The target was a dinitrogenase iron-molybdenum cofactor biosynthesis domain-containing protein, or possibly one domain of it.

Target sequence: MKVAFPTEDGKTVSKHFGRSNYFLIYDTETKEKKLVENPHGKQRDVMGHVKLLKLLLKEGVSKVVCWNIGMRMREDLKEAGIKVELTDELDIPKCLGDKT

The site lay on the target's helices. A nonpolar patch of V46, M47, V50, L53, L57 and A80 was bordered by the basic K51, K54 and R72 and the acidic E75, D76 and E79. The starting design, a 66-residue minibinder, faced it with its second and third helices.

Starting sequence: HEILTRGQAEDLRRELMRRLRAAGVSETEVRLAGRLFHRLASGPEPKTVAQAKDFMNQLLAVFFAQ

The two are predicted to dock like this:
């Protein structure tokens, strides 16, 4: 499955789900990581929101993990079949179960 | 110029969804597009018919892309 984390640096969960500049997309089966630009980070309007949702669908993301998320975005992700998991752990390697 | 009525907004939403279905867009994406259009058209500020058609065309462009 593919999991997306909002981030600025690929290492830390951004507290601003829809406004981060990037998403880290992690494939739990292949262990591959992909850093993609967030179209909503550059276009902070309704169409940026739409482009973000389409990006996650195109990448095959099935779950997002974030610290906080707006109610509208959460509802839209649910409608798109993408699960939302809230986390207090902001270190992405720890979220993935990576060991030092 | 013309202020969008609730009935006109529903007609445009149904037409958006019809065109997406006809183009083979998945039902999940069709319903998502319809929901997003409804939210754009139902905001607290009045919209014009021209603005609503522009929203529809932008949504078509995003969802037709794949």
């Amino acid at each position: 499955m593919k999991v997306a984390f909002p981030t600025e640096d690929g290492k830390t969960v951004s507290k601003h789900f829809g406004r981060s500049n990037y998403f880290l997309i992690y494939d739990t089966e292949t262990k591959e990581k992909k850093l993609v630009e967030n179209p909503h980070g550059k276009q902070r309007d309704v169409m940026g929101h739409v482009k973000l949702l389409k990006l996650l669908l195109k990448e095959g993301v099935s779950k997002v993990v974030c610290w906080n998320i707006g109610m509208r975005m959460r509802e839209d992700l649910k409608e798109a079949g993408i699960k939302v998991e809230l986390t207090d752990e902001l270190d992405i390697p720890k979220c993935l179960g990576d060991k030092t | 110029h013309e202020i969008l009525t609730r009935g006109q907004a529903e007609d445009l939403r149904r037409e958006l969804m019809r065109r997406l279905r006809a183009a083979g867009v998945s039902e999940t994406e069709v319903r998502l597009a319809g929901r997003l259009f409804h939210r754009l058209a139902s905001g607290p500020e009045p919209k014009t018919v021209a603005q609503a058609k522009d929203f529809m065309n932008q949504l078509l462009a995003v969802f037709f892309a794949q």

All structures and binding outcomes described here came from computer predictions, and none was measured. Each variant was made from and compared with the working design, the best one up to that point. Changes always refer to the binder.

## Variant 1

T28V, L32F, L36I and F63Y together scored level with the starting design and were not kept. Originally, binder T28 lay against target A80, while binder L32, L36 and F63 covered target V50 and L53. The variant could not be placed with confidence, so its new contacts were unknown, and the tie said little about any one change.

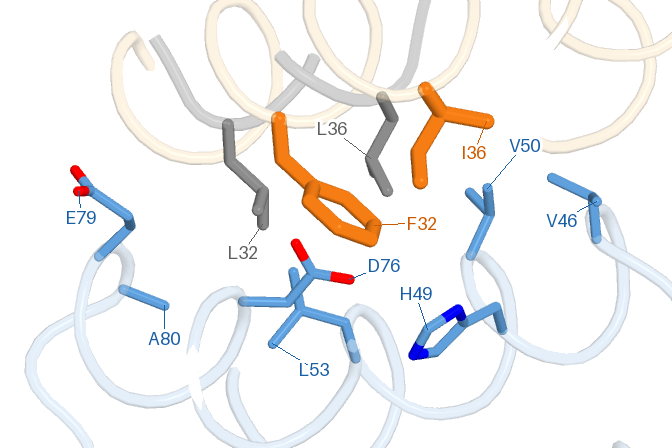
L32F and L36I near target V50, L53 and A80, with old side chains in gray, new ones in orange and target residues in blue. Here and below, any dashes link polar atoms that lie close in one sampled model; only those that persist from model to model count as bonds in the text.

## Variant 2

T28I and R35H scored far above the starting design and gave the new working design. Binder I28 touched target A80 as threonine had, but with a larger, wholly nonpolar side chain that plausibly suited alanine better. Binder H35 gave up arginine's salt bridges to target E75 and D76, formed a hydrogen bond to D76 and stayed against E79.

Elsewhere, binder R39 gained a hydrogen bond to the backbone of target R72, and binder F55 settled against target V46 and M47. The pair may have improved the seating of both helices, though neither change could be credited alone.

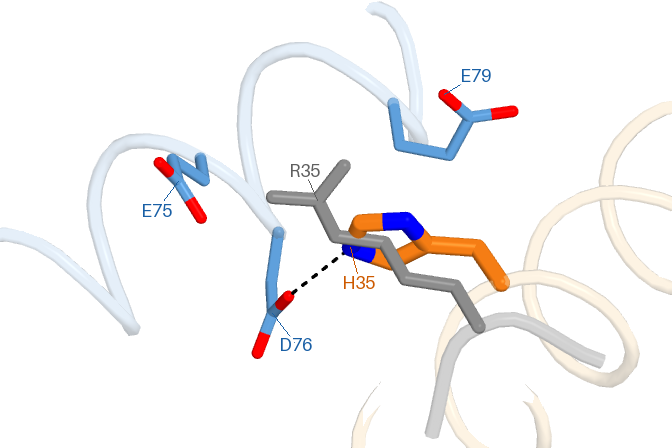
R35H beside target E75, D76 and E79.

## Variant 3

The combination of E29N, R31K, R39I and F55L fell far below the working design. Two salt bridges were at stake, from binder E29 to target K54 and from binder R39 to target D76, and neither asparagine nor isoleucine has the charge to maintain them. Leucine also offered less surface than binder F55, whereas binder R31 had only grazed target E79. No reliable pose emerged to show which loss mattered.

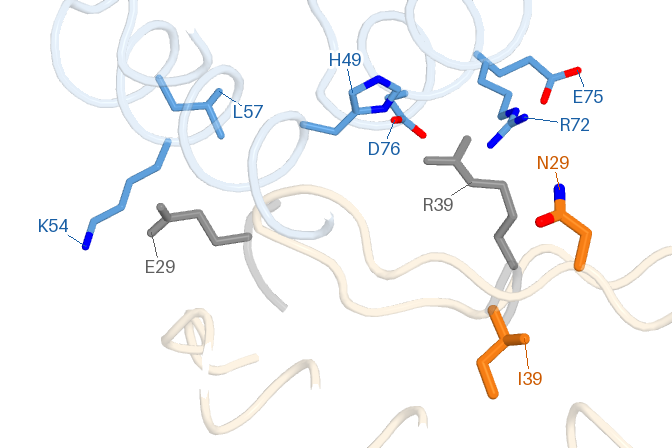
R39I and E29N with target K54, R72, E75 and D76.

## Variant 4

With H35R and Q58R, the design scored below the working design. The restored binder R35 made a salt bridge to target D76 in place of histidine's hydrogen bond, and binder R58 lay on target M47 as glutamine had. However, binder L32 lost contact with target E79, and binder R39 lost its bond to the target R72 backbone. The compact histidine may have accommodated its neighbors better, but Q58R could also have been responsible.

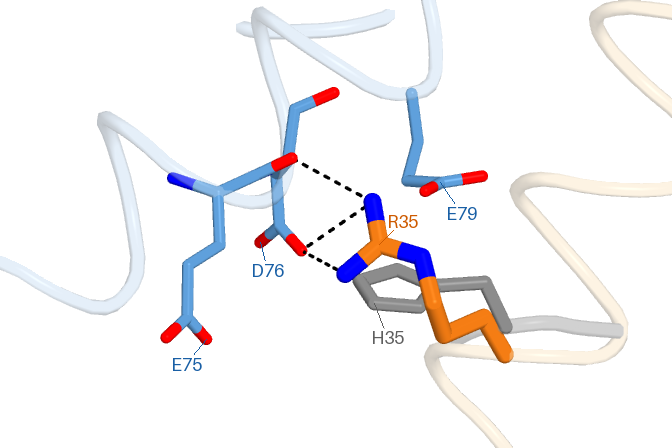
H35R next to target E75, D76 and E79.

## Variant 5

P46E scored about even with the working design and was dropped. This binder loop position had no lasting contact with the target as either proline or glutamate, which probably explained why the added charge made no clear difference.

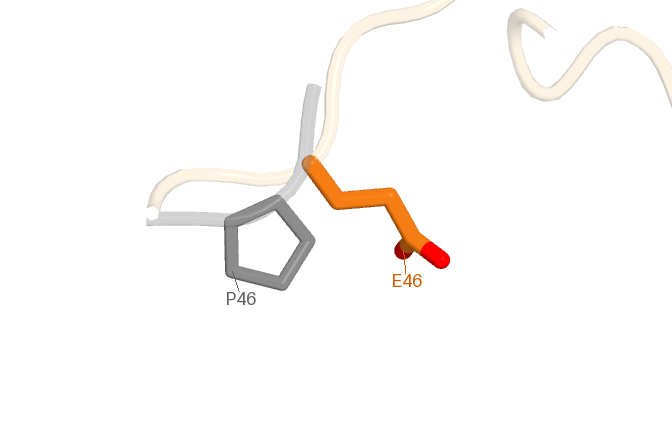
P46E, with no target residue close enough to draw.

## Variant 6

M17R and M56A also scored on a par with the working design and were set aside. These positions, in the binder's first and third helices, made no steady contact with the target before or after the change.

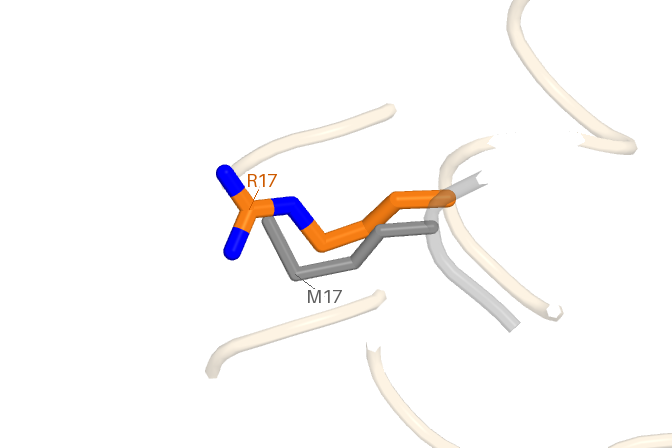
M17R, with no target residue in drawing range.

## Variant 7

F55R with V62I scored below the working design. Binder I62 kept valine's contacts with target M47, V50, K51 and K54. Binder R55, in contrast, only brushed target V46 and M47, where phenylalanine had rested, and binder R39 lost its bond to the target R72 backbone. Trading an aromatic ring for a charged group beside two nonpolar residues was the likelier cause, although it was not tested alone.

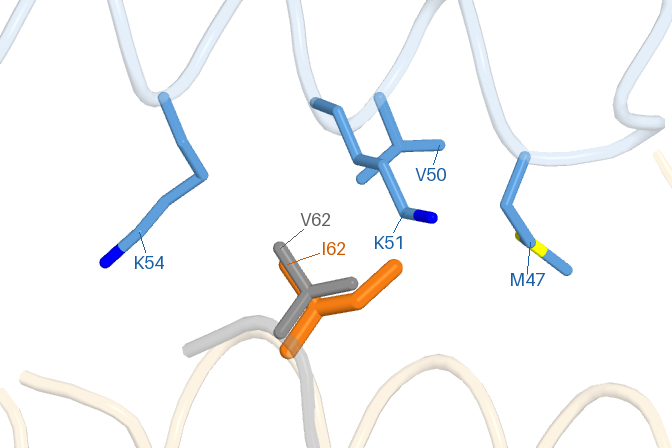
V62I among target M47, V50, K51 and K54.

## Variant 8

A variant carrying E29W, L36K, F55W and Q58I scored far below the working design. It removed the binder's acidic partner for target K54 and put a charge where binder L36 had covered target V50 and L53. It also altered both binder residues lying on target M47. Burying lysine in a nonpolar patch is usually costly, but without a dependable pose that explanation remained tentative.

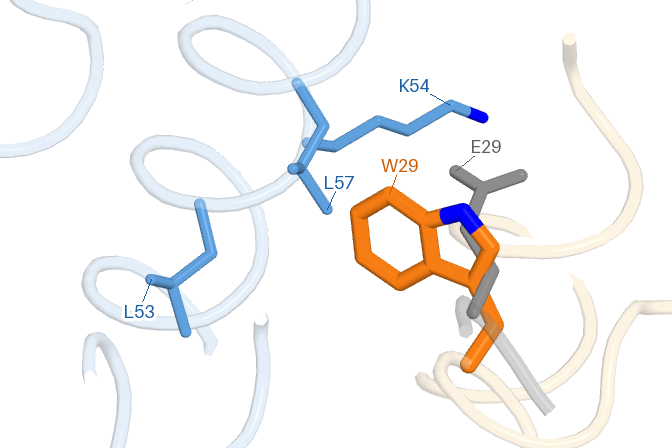
E29W near target L53, K54 and L57.

## Variant 9

L60M scored much the same as the working design and was not adopted here. Both side chains are nonpolar and similar in size, and neither engaged the target steadily from this spot in the binder's third helix.

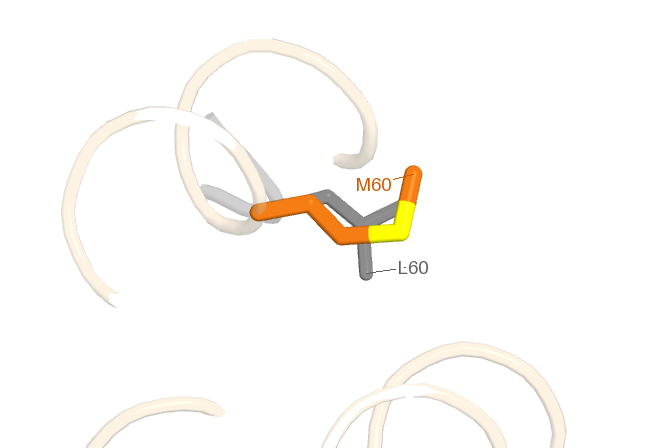
L60M, with no target residue near enough to show.

## Variant 10

E29D, R31L, L36Y and F55G put the design far below the working design. Aspartate kept the charge of binder E29 but shortened its reach toward target K54. Tyrosine added bulk and a hydroxyl over target V50 and L53. Glycine removed the ring that had covered target V46 and M47, and it also tends to weaken helices. The binder's placement was too uncertain to separate these possibilities.

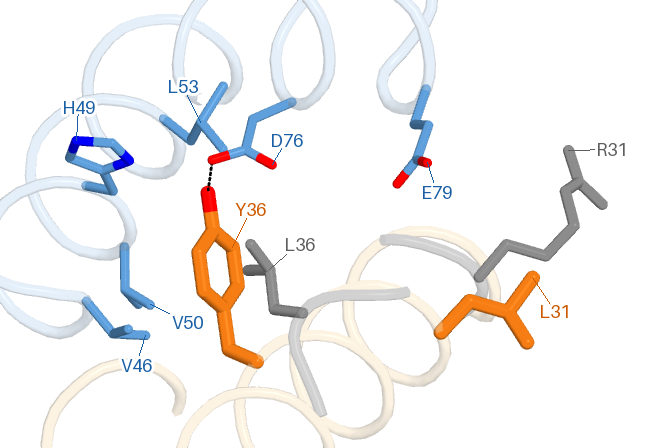
L36Y and R31L with target V50, L53 and E79.

## Variant 11

Together, E29Q, F55R, Q58M and F63Q scored far below the working design. Binder F55 and F63 had covered target V46, M47 and V50, and both became polar, while binder E29 lost the charge that paired with target K54. Methionine in place of binder Q58, beside target M47, evidently did not compensate. No trustworthy pose was found, so the new contacts could not be read.

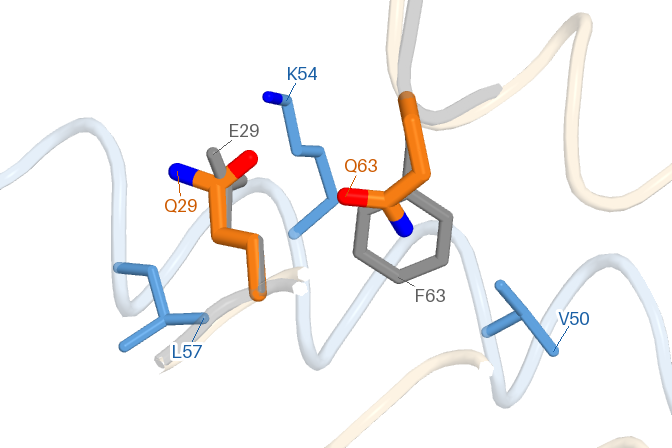
E29Q and F63Q, laid onto the earlier design's pose, near target V50, K54 and L57.

## Variant 12

The pair R31Y and A65D scored below the working design. Binder R31 had lightly touched target E79, and tyrosine made no steady contact. Binder D65, in a loop, skimmed target K54 just as alanine had, without forming a salt bridge. These small differences did not clearly explain the drop.

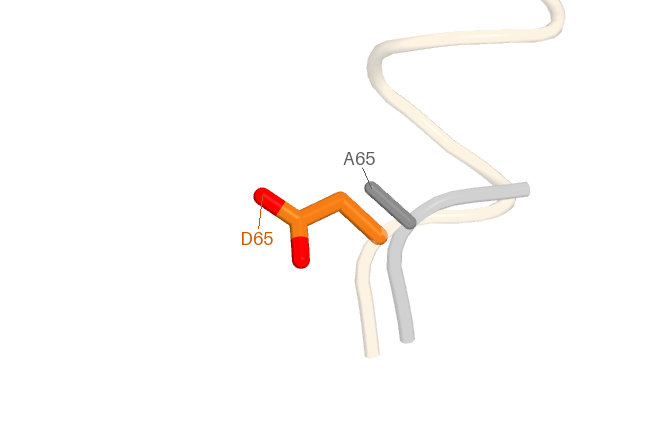
A65D, with no target residue close enough to draw.

## Variant 13

On its own, L32N scored far below the working design. Binder L32, in the second helix, had nestled against target L53, E79 and A80, and with asparagine there the binder had no convincing pose. Asparagine is branched like leucine but polar, and its amide would find few hydrogen-bond partners against leucine and alanine side chains. This single change suggested that the predicted binding depended on nonpolar packing here.

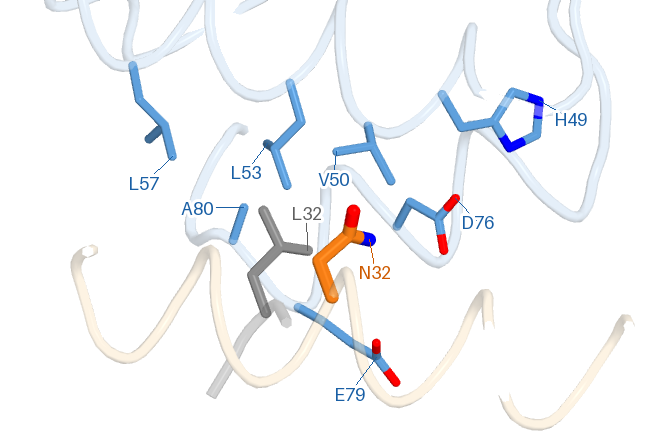
L32N amid target L53, L57, E79 and A80.

## Variant 14

I28D, R31F, R39Q and Q66E scored far below the working design. The set placed an acid where binder I28 had met target A80, close to the target's own acidic residues, and removed the charge linking binder R39 to target D76. Binder R31 and Q66 had been only marginal contacts. Charge repulsion and the missing salt bridge were plausible causes, but the pose was too uncertain to check.

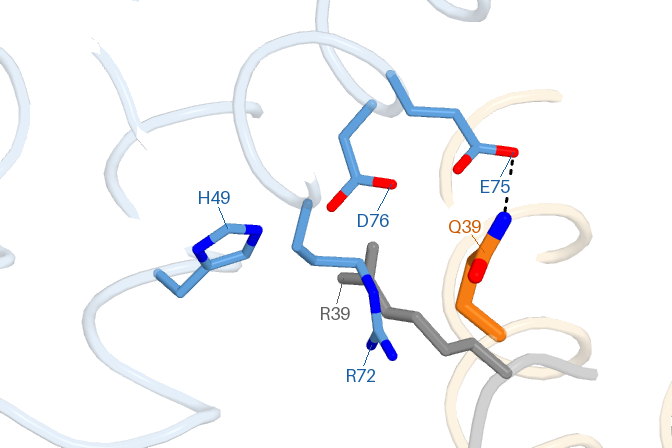
R39Q near target H49, R72, E75 and D76.

## Variant 15

Changing I28V, E29Y, L59V and F63W at once left the design far below the working design. The valines shortened the side chains that had met target A80 and V50, tryptophan enlarged another on V50, and tyrosine could not form a salt bridge with target K54. The chemistry stayed largely nonpolar, so shape or the lost charge may have mattered. No reliable placement was available to tell.

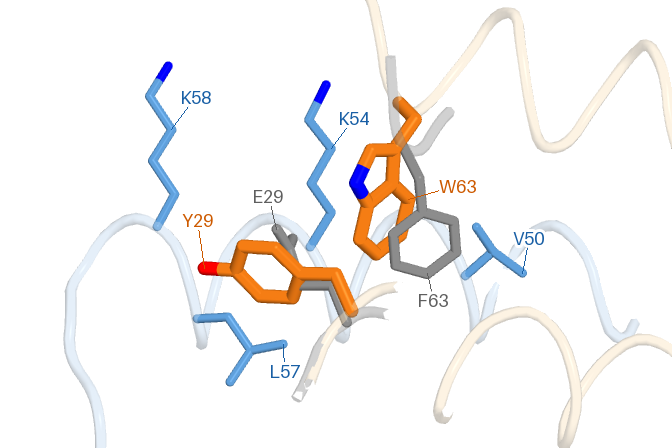
E29Y and F63W near target V50, K54, L57 and K58.

## Variant 16

L40W scored above the working design and was carried forward. Binder L40, in the second helix, had touched target V46 in the starting design but no longer made a steady contact, and neither did tryptophan. Binder R39 even lost its bond to the target R72 backbone. The contacts therefore did not explain the gain, which might have come from packing within the binder.

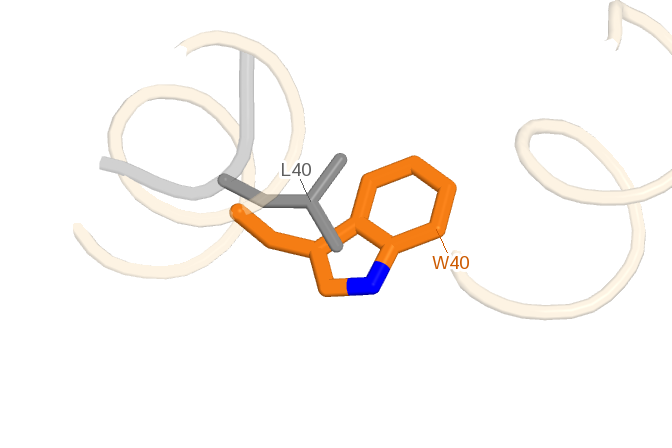
L40W, with no target residue in drawing range.

## Variant 17

V30T and M56A scored roughly level with the updated working design and were not kept. Neither binder position touched the target steadily, before or after. Binder L32 lost its contact with target E79 at no clear cost.

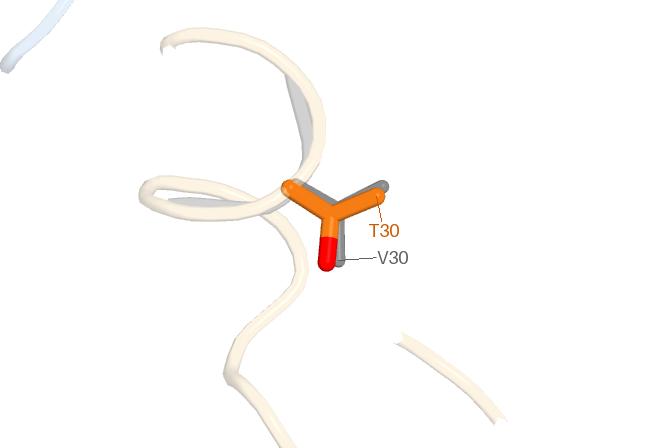
V30T, with no target residue near enough to show.

## Variant 18

R39W and L59I scored far below the working design. Binder R39 had formed salt bridges with target E75 and D76 while lying against target R72, despite their like charge. Tryptophan could not replace those bridges, and isoleucine altered the shape that binder L59 had presented to target V50. The variant lacked a credible pose, as had the others that replaced binder R39, though all carried additional changes.

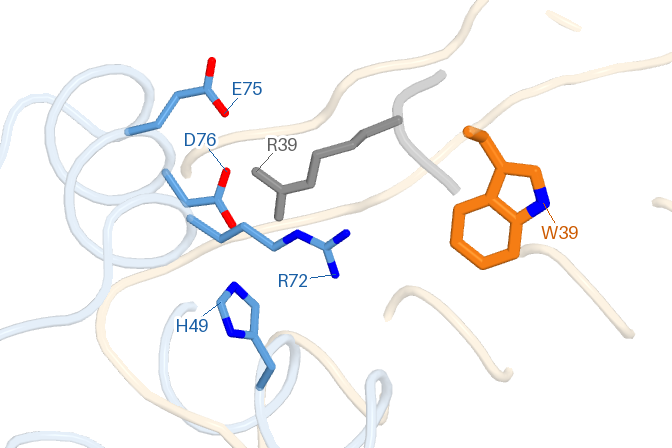
R39W, laid onto the earlier design's pose, near target H49, R72, E75 and D76.

## Variant 19

T5S, V30T, L60M and F64M scored above the working design, and all four were kept. None of these binder positions had a steady target contact with either side chain, so the contacts offered no explanation. L60M alone and V30T with M56A had made no clear difference earlier, leaving T5S, F64M or the combination as possible sources of the gain.

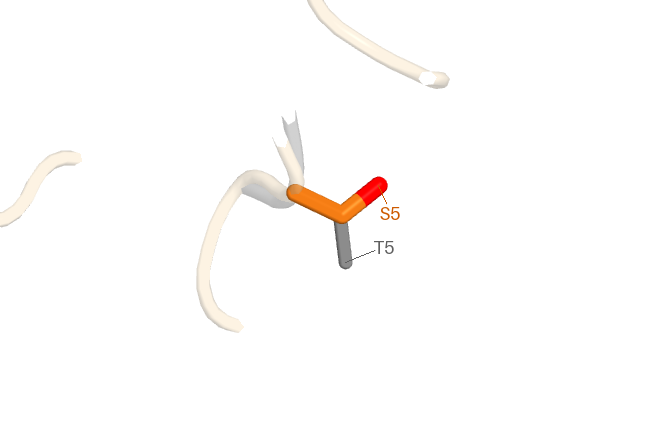
T5S, with no target residue close enough to draw.

## The final design

Variant 19 was the best overall and scored far above the starting design, with a confidently predicted interface. It carried T5S, T28I, V30T, R35H, L40W, L60M and F64M.

Final sequence: HEILSRGQAEDLRRELMRRLRAAGVSEIETRLAGHLFHRWASGPEPKTVAQAKDFMNQLMAVFMAQ

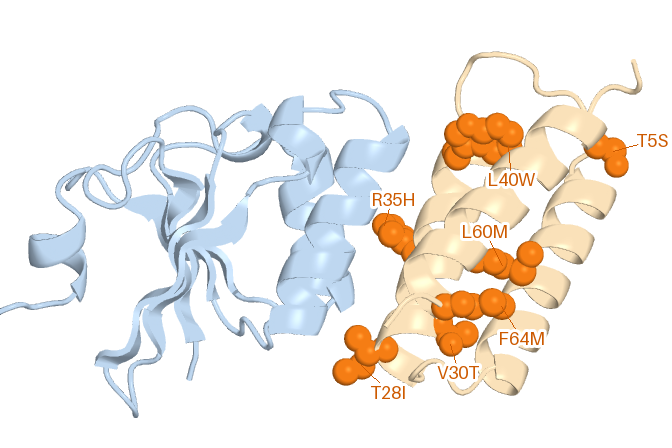
The whole final complex, with the target in pale blue, the binder in pale orange and side chains that differ from the start as orange spheres.

## What the target wanted

The predictions favored nonpolar cover across the middle of the site. From the binder's second helix, I28 met target A80, L32 met target L53 and E79, and L36 met target V50 and L53. From the third, F55 covered target V46 and M47, Q58 lay on M47, and L59, V62 and F63 gathered around V50. Leucine at binder position 32 had the most direct support, while most other positions were only tested in combination.

Around that patch, the predictions favored matched polar partners: binder E29 for target K54, binder R39 for target E75 and D76, and binder H35, which arrived together with I28, for target D76. The backbone of binder A65 and Q66 added hydrogen bonds to target K54 and K58, respectively.

The changes to avoid were polar or charged side chains at binder positions 32, 36 and 55, and replacements of binder E29 or R39. Every variant with one of these scored below the working design, and those altering several interface residues at once usually lost a confident pose. Positions without steady target contacts were more tolerant and sometimes improved the predicted binding, for reasons the contacts did not reveal.